The target was a putative hemerythrin-like metal-binding protein from Rhodospirillales.

Target sequence (residues cited without a prefix): MTMIDWNPDFELGDDLIDSQHRQLLDLANFLIDAVDQHKEEQILKQAFDALLLYTQQHFKDEELLFEQRGCSKLEEHRKQHHVLEGEVRALWREDLLGFVDEMGQTLETWVLNRLIPHMTGEDQEAHVACRYI

Starting antibody Fv (heavy chain H:, light chain L:, each numbered sequentially): VH: EVKLQESGAELVKPGASVKLSCKASGYTLSSYQLDWVKQRPGQGLEWIGNINEKLDKINYNEKFKNKATLTVDTSSSTAYMQLSSLTSDDSAVYYCARLGVSGSDDDSESTDFWGQGTSVTVSS VL: DIVMTQSQKFMSTSVGDRVSITCKASQNVRYFLSWYQQKPGKSPKPLIYWADRRYTGVPDRFTGSRSGTDFTLTISNVQSEDLADYFCEQDYSLPITFGAGTKLELK

Folding the sequences together gives this model.
Amino acid sequence: MTMIDWNPDFELGDDLIDSQHRQLLDLANFLIDAVDQHKEEQILKQAFDALLLYTQQHFKDEELLFEQRGCSKLEEHRKQHHVLEGEVRALWREDLLGFVDEMGQTLETWVLNRLIPHMTGEDQEAHVACRYI
Amino acid sequence: EVKLQESGAELVKPGASVKLSCKASGYTLSSYQLDWVKQRPGQGLEWIGNINEKLDKINYNEKFKNKATLTVDTSSSTAYMQLSSLTSDDSAVYYCARLGVSGSDDDSESTDFWGQGTSVTVSS
Amino acid sequence: DIVMTQSQKFMSTSVGDRVSITCKASQNVRYFLSWYQQKPGKSPKPLIYWADRRYTGVPDRFTGSRSGTDFTLTISNVQSEDLADYFCEQDYSLPITFGAGTKLELK
């Protein structure tokens, strides 16, 4: 799997959110690398846990920011976050089933197809629909 | 609409076996994790185990691995739990539950779905 | 196994009050803590996941918080429909374990 490089097109123009997106990308790349190198279960679980923790914090911070800025898409964005959180919680619970060989690849696919597009597409759309900049 | 319909109450004798059912509708049962939980009167909940047929995975709480057997019949969209060698300690309400979010299959919000519970009474 | 302890079996309250229900994990479970509400003869209803995230449709008066291994479900402006059993669940490590519950009742 190819590492994901930061792209200026990912920037939303908010220092906190852009910093968090960079950190999420770094965590995603760490996980992708750990999966590709067939790292031990403990390392994969640590990477997974770090990604979930930071995602939780990021979604809460982003929702607060959008609320403070009067963003018209705030409730739609909260719904998107709850769906994403539920998807990755389900993957965590599947990993509790005793470490599935395909779990790393499944999580990598979720990051690439669900999390990253949310950060670079849906966040950008919601940001431009706010009353206060 | 996601729904889990459990089988009816059971009155059984010690030493017997019973097979409880949990019929799913509104989603593809075999594609998602299904948990089984025990609740004795006036007591807390105990996790029995879970099953995901798509991943060919079954986990048992060590306490129940010689008591419970979990299966899924995809053709009837029904999950089963068999309890063996019943004793009075097995008298409880048993729930099946689908925890977590419905992914792309149903597009539902993140939530849990619980069956209504099956009462099992073991009496001499 | 990780033991989830709800030290108060019963809590008395009045409509309009603020009540806090606690749950302590015997080991670090990070934020993998859920809260459930259960009324007599009913299956559990989910309230909170990831320690402080409300499920869709759960009123704002329900909030979750975490301090280390200590978790709190707070109900502000208690309503009569909030009178129920409340219990926590950890899903950080197998086996999944539950608190014994706290029954919220009227004074």

All structures and binding effects described here were computed rather than measured.

## Mutant 1: CDR-L1 and CDR-L3

L:Tyr31His + L:Leu94Ser was predicted to be helpful and became the current lead. The tyrosine had rested against Leu52, Leu53 and Gln56, hydrogen-bonding to the Leu53 backbone. The smaller histidine stayed against Leu53 and Gln56 and bonded to Gln56 instead. L:Ser94 kept Leu96 but released Leu97, and elsewhere H:Lys57 gained a salt bridge with Asp101. The new polar interactions may have outweighed the lost hydrophobic contact, although neither mutation was tested alone.

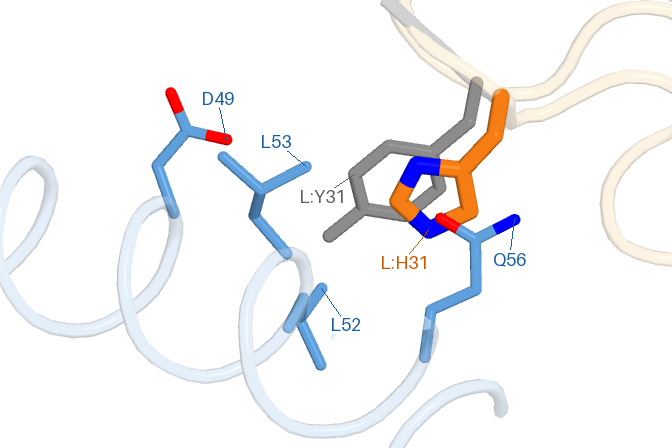
L:Tyr31His beside Asp49, Leu52, Leu53 and Gln56, with the old side chain gray, the new one orange and target residues blue. In every panel, a dashed line is a polar contact in that particular model; the text goes by what most predictions agree on, which may be fewer bonds.

## Mutant 2: CDR-H2 and the light framework

H:Leu55Phe + L:Tyr49Ala was predicted to be very harmful, and the current lead was kept. L:Tyr49 had hydrogen-bonded to His82 and Glu85 while lying against both and Arg89; alanine reached only Arg89. H:Phe55 contacted Glu102 in place of Phe99, which also lost H:Gln33 and H:Asn50. Either disruption could have accounted for the decline.

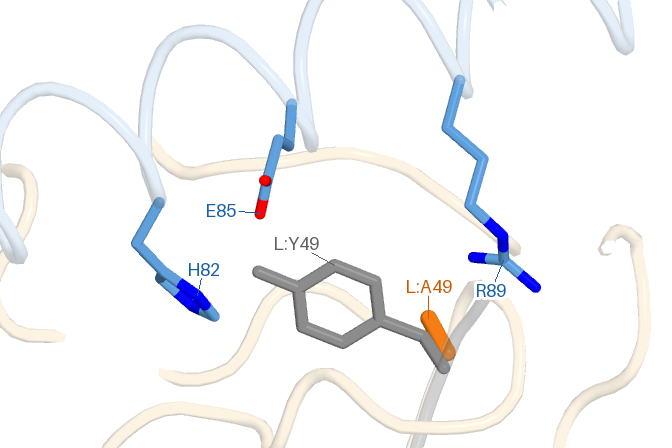
L:Tyr49Ala with His82, Glu85 and Arg89.

## Mutant 3: CDR-H3 and CDR-L2

H:Gly100Leu + L:Arg54Thr, predicted to be helpful, was carried forward. The glycine had only grazed the target, whereas leucine settled against Arg89, Ala90 and Arg93. L:Ile96 also gained contact with Leu97. Because L:Thr54 remained as marginal to His82 as the arginine had been, the likelier cause was the leucine, whose nonpolar side chain suits alanine and the aliphatic stems of arginines.

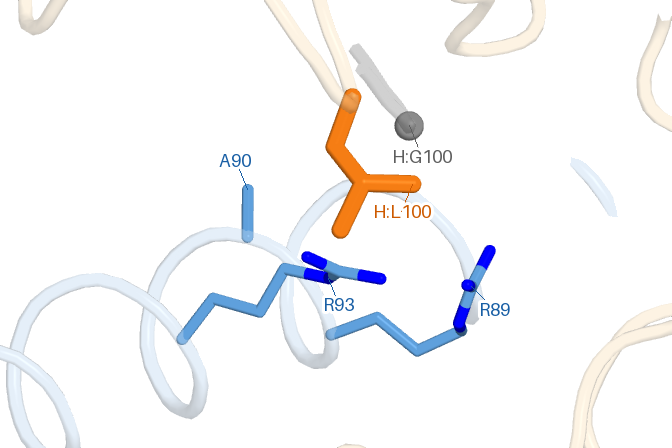
H:Gly100Leu with Arg89, Ala90 and Arg93.

## Mutant 4: The middle of CDR-H3

H:Gly103Tyr + H:Asp106Glu was predicted to be harmless but no improvement, and was not adopted. Tyrosine reached Glu87, Leu91 and Trp110, where glycine had made no lasting contact. H:Glu106, like the aspartate, only brushed Glu87. The contacts did not explain why the added surface brought no benefit.

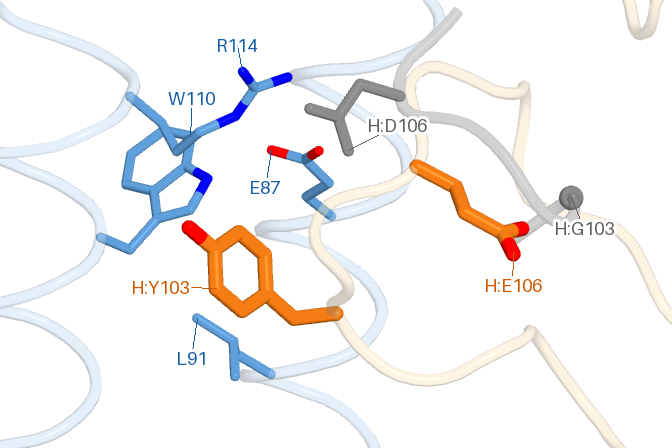
H:Gly103Tyr + H:Asp106Glu with Glu87, Leu91, Trp110 and Arg114, the previous binder superimposed on the new pose.

## Mutant 5: Serines of CDR-H3

The prediction for H:Ser102Thr + H:Ser110Tyr was neutral, leaving the current lead in place. H:Tyr110 retained the serine's contact with Gly86 and extended to Glu87. Meanwhile H:Thr102 lost a faint approach to Glu87, and H:Glu109 left His82. These small gains and losses may have cancelled.

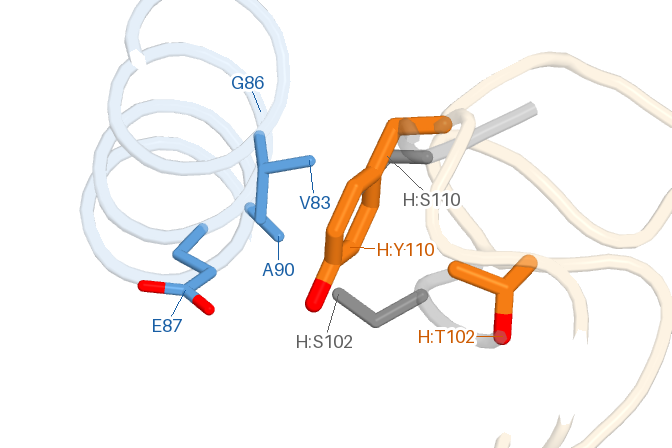
H:Ser102Thr + H:Ser110Tyr with Val83, Gly86, Glu87 and Ala90.

## Mutant 6: Acidic residues of CDR-H3 and CDR-L2

H:Glu109Lys + L:Asp52His was predicted to be strongly harmful and was discarded. Lysine gave up the glutamate's contact with His82. L:His52 still touched Lys60 and hydrogen-bonded to Gln56, but the aspartate's salt bridge to Lys60 was gone, as was that between H:Lys57 and Asp101. Lost charge pairing was a plausible cause, since a largely neutral histidine cannot complement lysine as a carboxylate does.

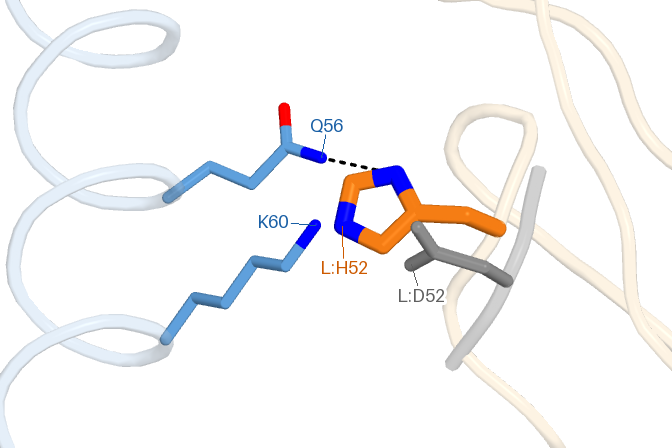
L:Asp52His with Gln56 and Lys60.

## Mutant 7: CDR-H1 and the light framework

H:Asp35Glu + L:Tyr49Gly was predicted to be harmless, matching the current lead without replacing it. Glycine forfeited the tyrosine's hydrogen bonds to His82 and Glu85. However, the longer H:Glu35 formed a salt bridge with Arg93, where aspartate had merely skirted Leu97, and L:Ser34 gained a hydrogen bond to Arg89. These additions may have compensated for the tyrosine, which was evidently dispensable in this setting.

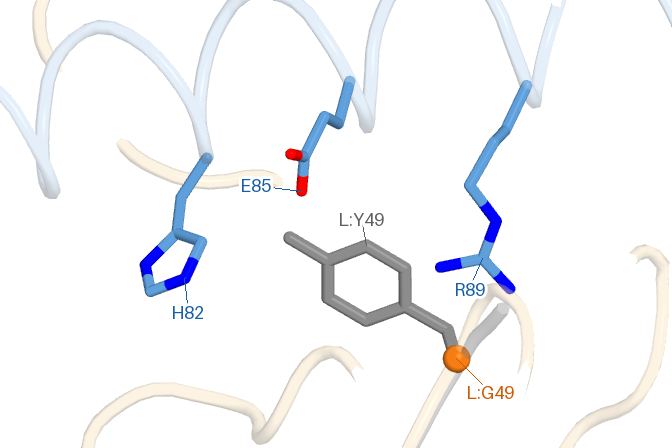
L:Tyr49Gly with His82, Glu85 and Arg89.

## Mutant 8: CDR-H2 and CDR-L3

H:Asn59Glu + L:Tyr92Asn was predicted to be neither helpful nor harmful and was set aside. H:Glu59 lost the asparagine's hydrogen bond to the Leu97 backbone, L:Asn92 kept little of the tyrosine's contact with Trp92, and L:Ile96 separated from Leu97. As nothing obvious replaced them, these interactions appeared to contribute little.

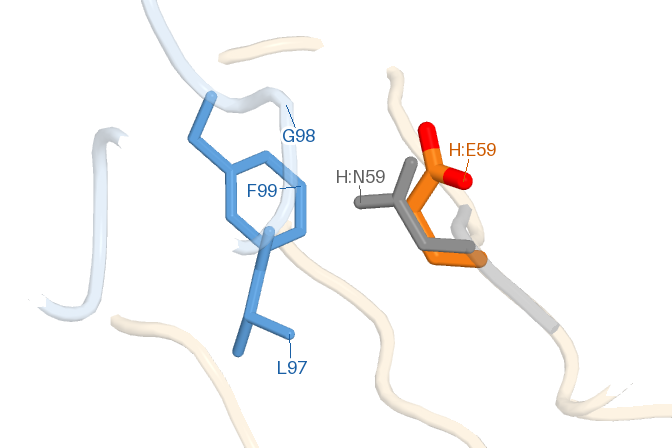
H:Asn59Glu with Leu97, Gly98 and Phe99.

## Mutant 9: Neighbours in CDR-L1

A harmful effect was predicted for L:Arg30Val + L:His31Gln, so the current lead stood. Valine exchanged the arginine's salt bridge with Asp49 for nonpolar contact with Leu53. Glutamine held Leu53 but lost Gln56, which gained interactions with CDR-L2, and CDR-H3 contacts with His82 and Gly86 lapsed. Removing the positive charge opposite Asp49 may have mattered, but its effect could not be separated from the histidine's loss.

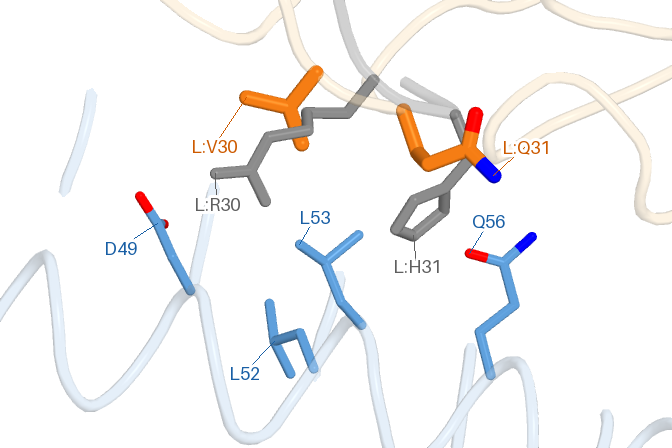
L:Arg30Val + L:His31Gln with Asp49, Leu52, Leu53 and Gln56.

## Mutant 10: CDR-H3 and CDR-L2

H:Ser108Leu + L:Arg53Thr was predicted to be harmful and was not retained. L:Arg53 had lain along Lys60 and formed salt bridges with Glu63 and Glu85; the short, uncharged threonine offered only a hydrogen bond to Gln56. H:Leu108 scarcely reached Val83, much like the serine, which pointed to the arginine as the more important loss.

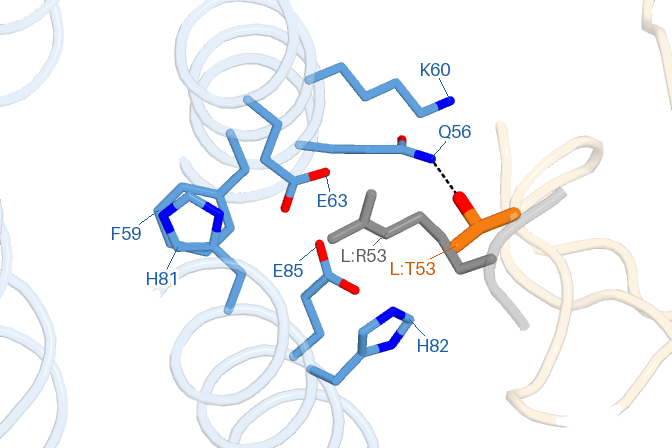
L:Arg53Thr with target residues including Gln56, Lys60, Glu63 and Glu85.

## Mutant 11: CDR-H3 and the light framework

H:Leu100Phe + L:Tyr49Phe, predicted to be very harmful, was rejected. H:Phe100 kept Arg89 and Ala90 but touched Gly86 in place of Arg93, while H:Glu109 and H:Ser110 lost their contacts with His82 and Gly86. L:Phe49 remained against Glu85 and Arg89 but lacked the hydroxyl that had bonded to His82 and Glu85. Since mutant 7 had tolerated losing those bonds, the damage may have reflected inadequate compensation here, a poorly fitting ring in CDR-H3, or both.

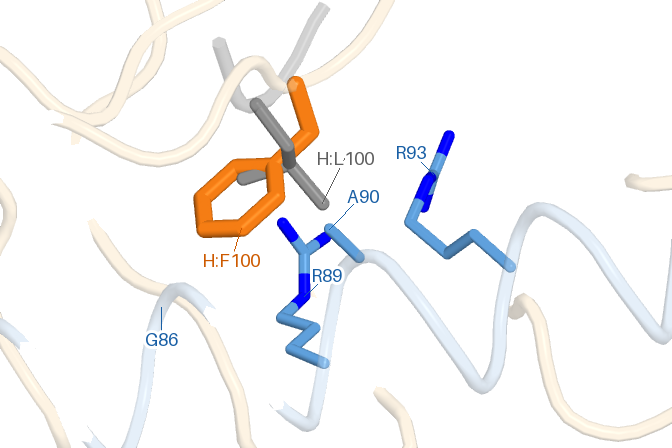
H:Leu100Phe with Gly86, Arg89, Ala90 and Arg93.

## Mutant 12: CDR-L1 and CDR-L3

L:Phe32Val + L:Ile96Leu was predicted to be harmless, with no gain over the current lead, which was retained. Valine lost the ring's contact with Trp92 and hardly reached Leu52, and L:Leu96 no longer met Leu97. Arg93 changed partners, leaving L:Glu89 and L:Asp91 for a salt bridge with H:Asp35 and contact with H:Leu99. The exchange may have been roughly even.

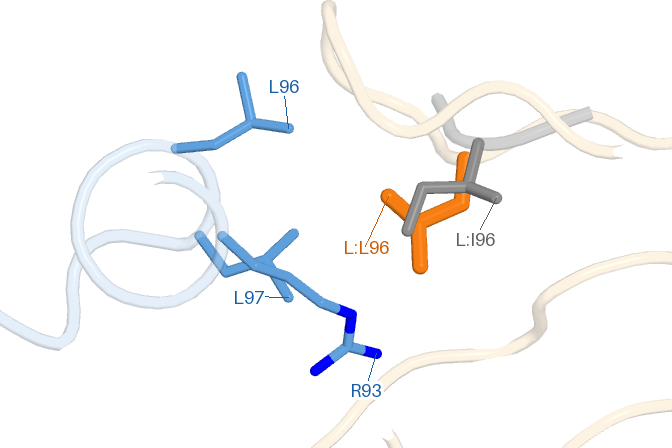
L:Ile96Leu with Arg93, Leu96 and Leu97.

## Mutant 13: CDR-H2 and CDR-L1

H:Ile51Met + L:Phe32Val was predicted to be helpful and took over as the current lead. Neither new side chain explained this directly: methionine lost the isoleucine's slight contact with Phe99, and valine again withdrew from Trp92 and largely from Leu52. Elsewhere, H:Gln33 gained a hydrogen bond to Glu94, H:Asn50 met Leu97, and Arg93 paired with H:Asp35 in place of L:Glu89, although contacts with Gly86 and Gly98 were lost. The benefit may have arisen from a reseating of the interface. Given mutant 12, the valine's effect could not be judged apart from its companion mutation.

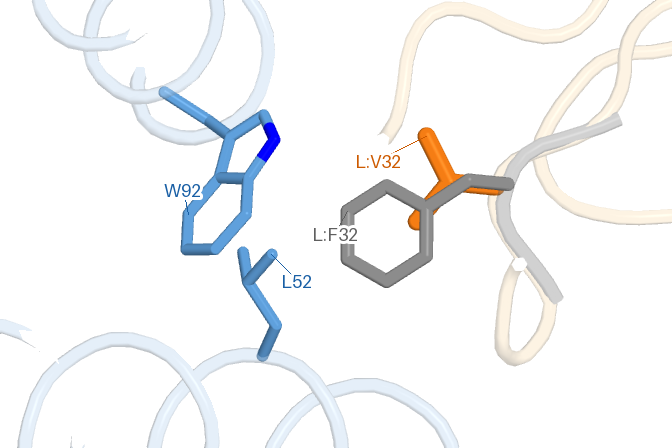
L:Phe32Val with Leu52 and Trp92.

## Mutant 14: CDR-H1 and CDR-L2

H:Asp35Tyr + L:Trp50Ile was predicted to be severely harmful and was dropped. H:Tyr35 touched Leu97 but could not maintain the salt bridge to Arg93. The broad indole of L:Trp50 had covered Thr55, Gln56, Glu85, Val88 and Arg89, of which isoleucine reached only Glu85 and Arg89. H:Leu100 also lost Arg89 and Ala90, and H:Gln33 its bond to Glu94. Both the missing charge and the smaller surface probably contributed.

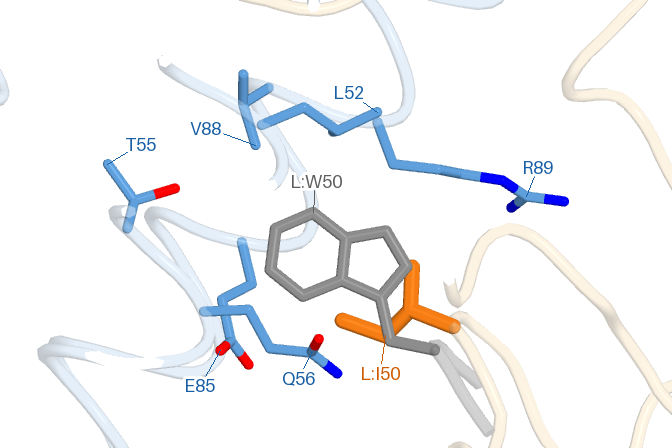
L:Trp50Ile with Leu52, Thr55, Gln56, Glu85, Val88 and Arg89.

## Mutant 15: CDR-L2 and CDR-L3

L:Arg53Thr + L:Ser94Ile was predicted to be highly harmful, leaving the current lead unchanged. The complex could not be modelled reliably, so the new contacts were unknown. Threonine necessarily removed the salt bridges to Glu63 and Glu85, as in mutant 10. Whether replacing the serine beside Leu96 added to the damage remained unresolved.

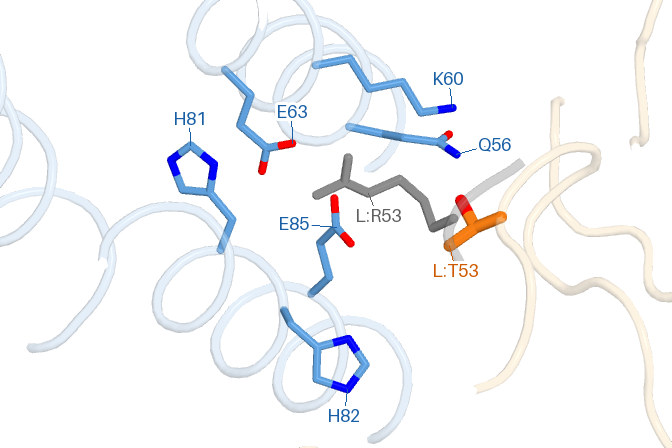
L:Arg53Thr with target residues including Lys60, Glu63 and Glu85.

## The final design and the target's preferences

Mutant 13 was the best design overall, with a confidently modelled interface and a large predicted improvement over the start. It carried H:Ile51Met + H:Gly100Leu + L:Tyr31His + L:Phe32Val + L:Arg54Thr + L:Leu94Ser.

Final sequence: VH: EVKLQESGAELVKPGASVKLSCKASGYTLSSYQLDWVKQRPGQGLEWIGNMNEKLDKINYNEKFKNKATLTVDTSSSTAYMQLSSLTSDDSAVYYCARLLVSGSDDDSESTDFWGQGTSVTVSS VL: DIVMTQSQKFMSTSVGDRVSITCKASQNVRHVLSWYQQKPGKSPKPLIYWADRTYTGVPDRFTGSRSGTDFTLTISNVQSEDLADYFCEQDYSSPITFGAGTKLELK

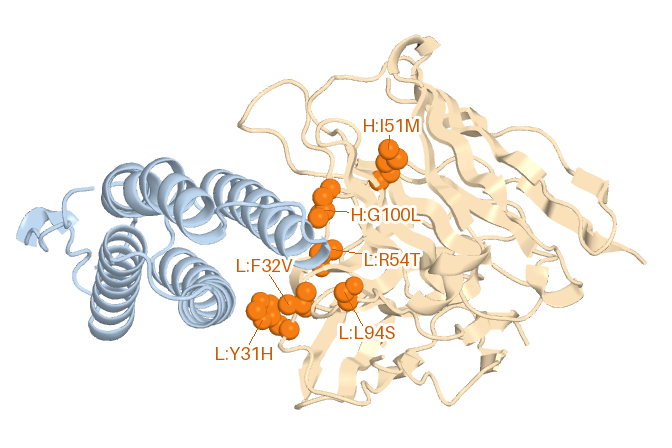
The final complex, with the target pale blue, the binder pale orange and side chains that differ from the start as orange spheres.

Because mutations came in pairs, preferences at individual positions remained inferences. On the light chain, the predictions favored charges complementary to the target's helices: L:Arg30 opposite Asp49, L:Asp52 opposite Lys60, and L:Arg53 opposite Glu63 and Glu85. They also favored a broad aromatic, L:Trp50, spanning the helical surface, and a compact polar ring, L:His31, beside Gln56. L:Tyr49 supplied hydrogen bonds to His82 and Glu85, and its replacement was tolerated only alongside H:Asp35Glu.

On the heavy chain, the predictions favored aliphatic H:Leu100 against Arg89 and Ala90, and an acid such as H:Asp35 near Arg93. H:Gln33, H:Trp47 and CDR-H2 surrounded the hydrophobic Leu97 and Phe99, with H:Lys57 paired to Asp101.

The changes to avoid were neutralizing the favored charges, shrinking L:Trp50 and, less certainly, replacing H:Leu55 or H:Leu100 with phenylalanine. Extra tyrosines in CDR-H3 brought no predicted gain, and either aromatic contact with Trp92 could be given up, suggesting that matched charge and well-placed bulk mattered more than added contact alone.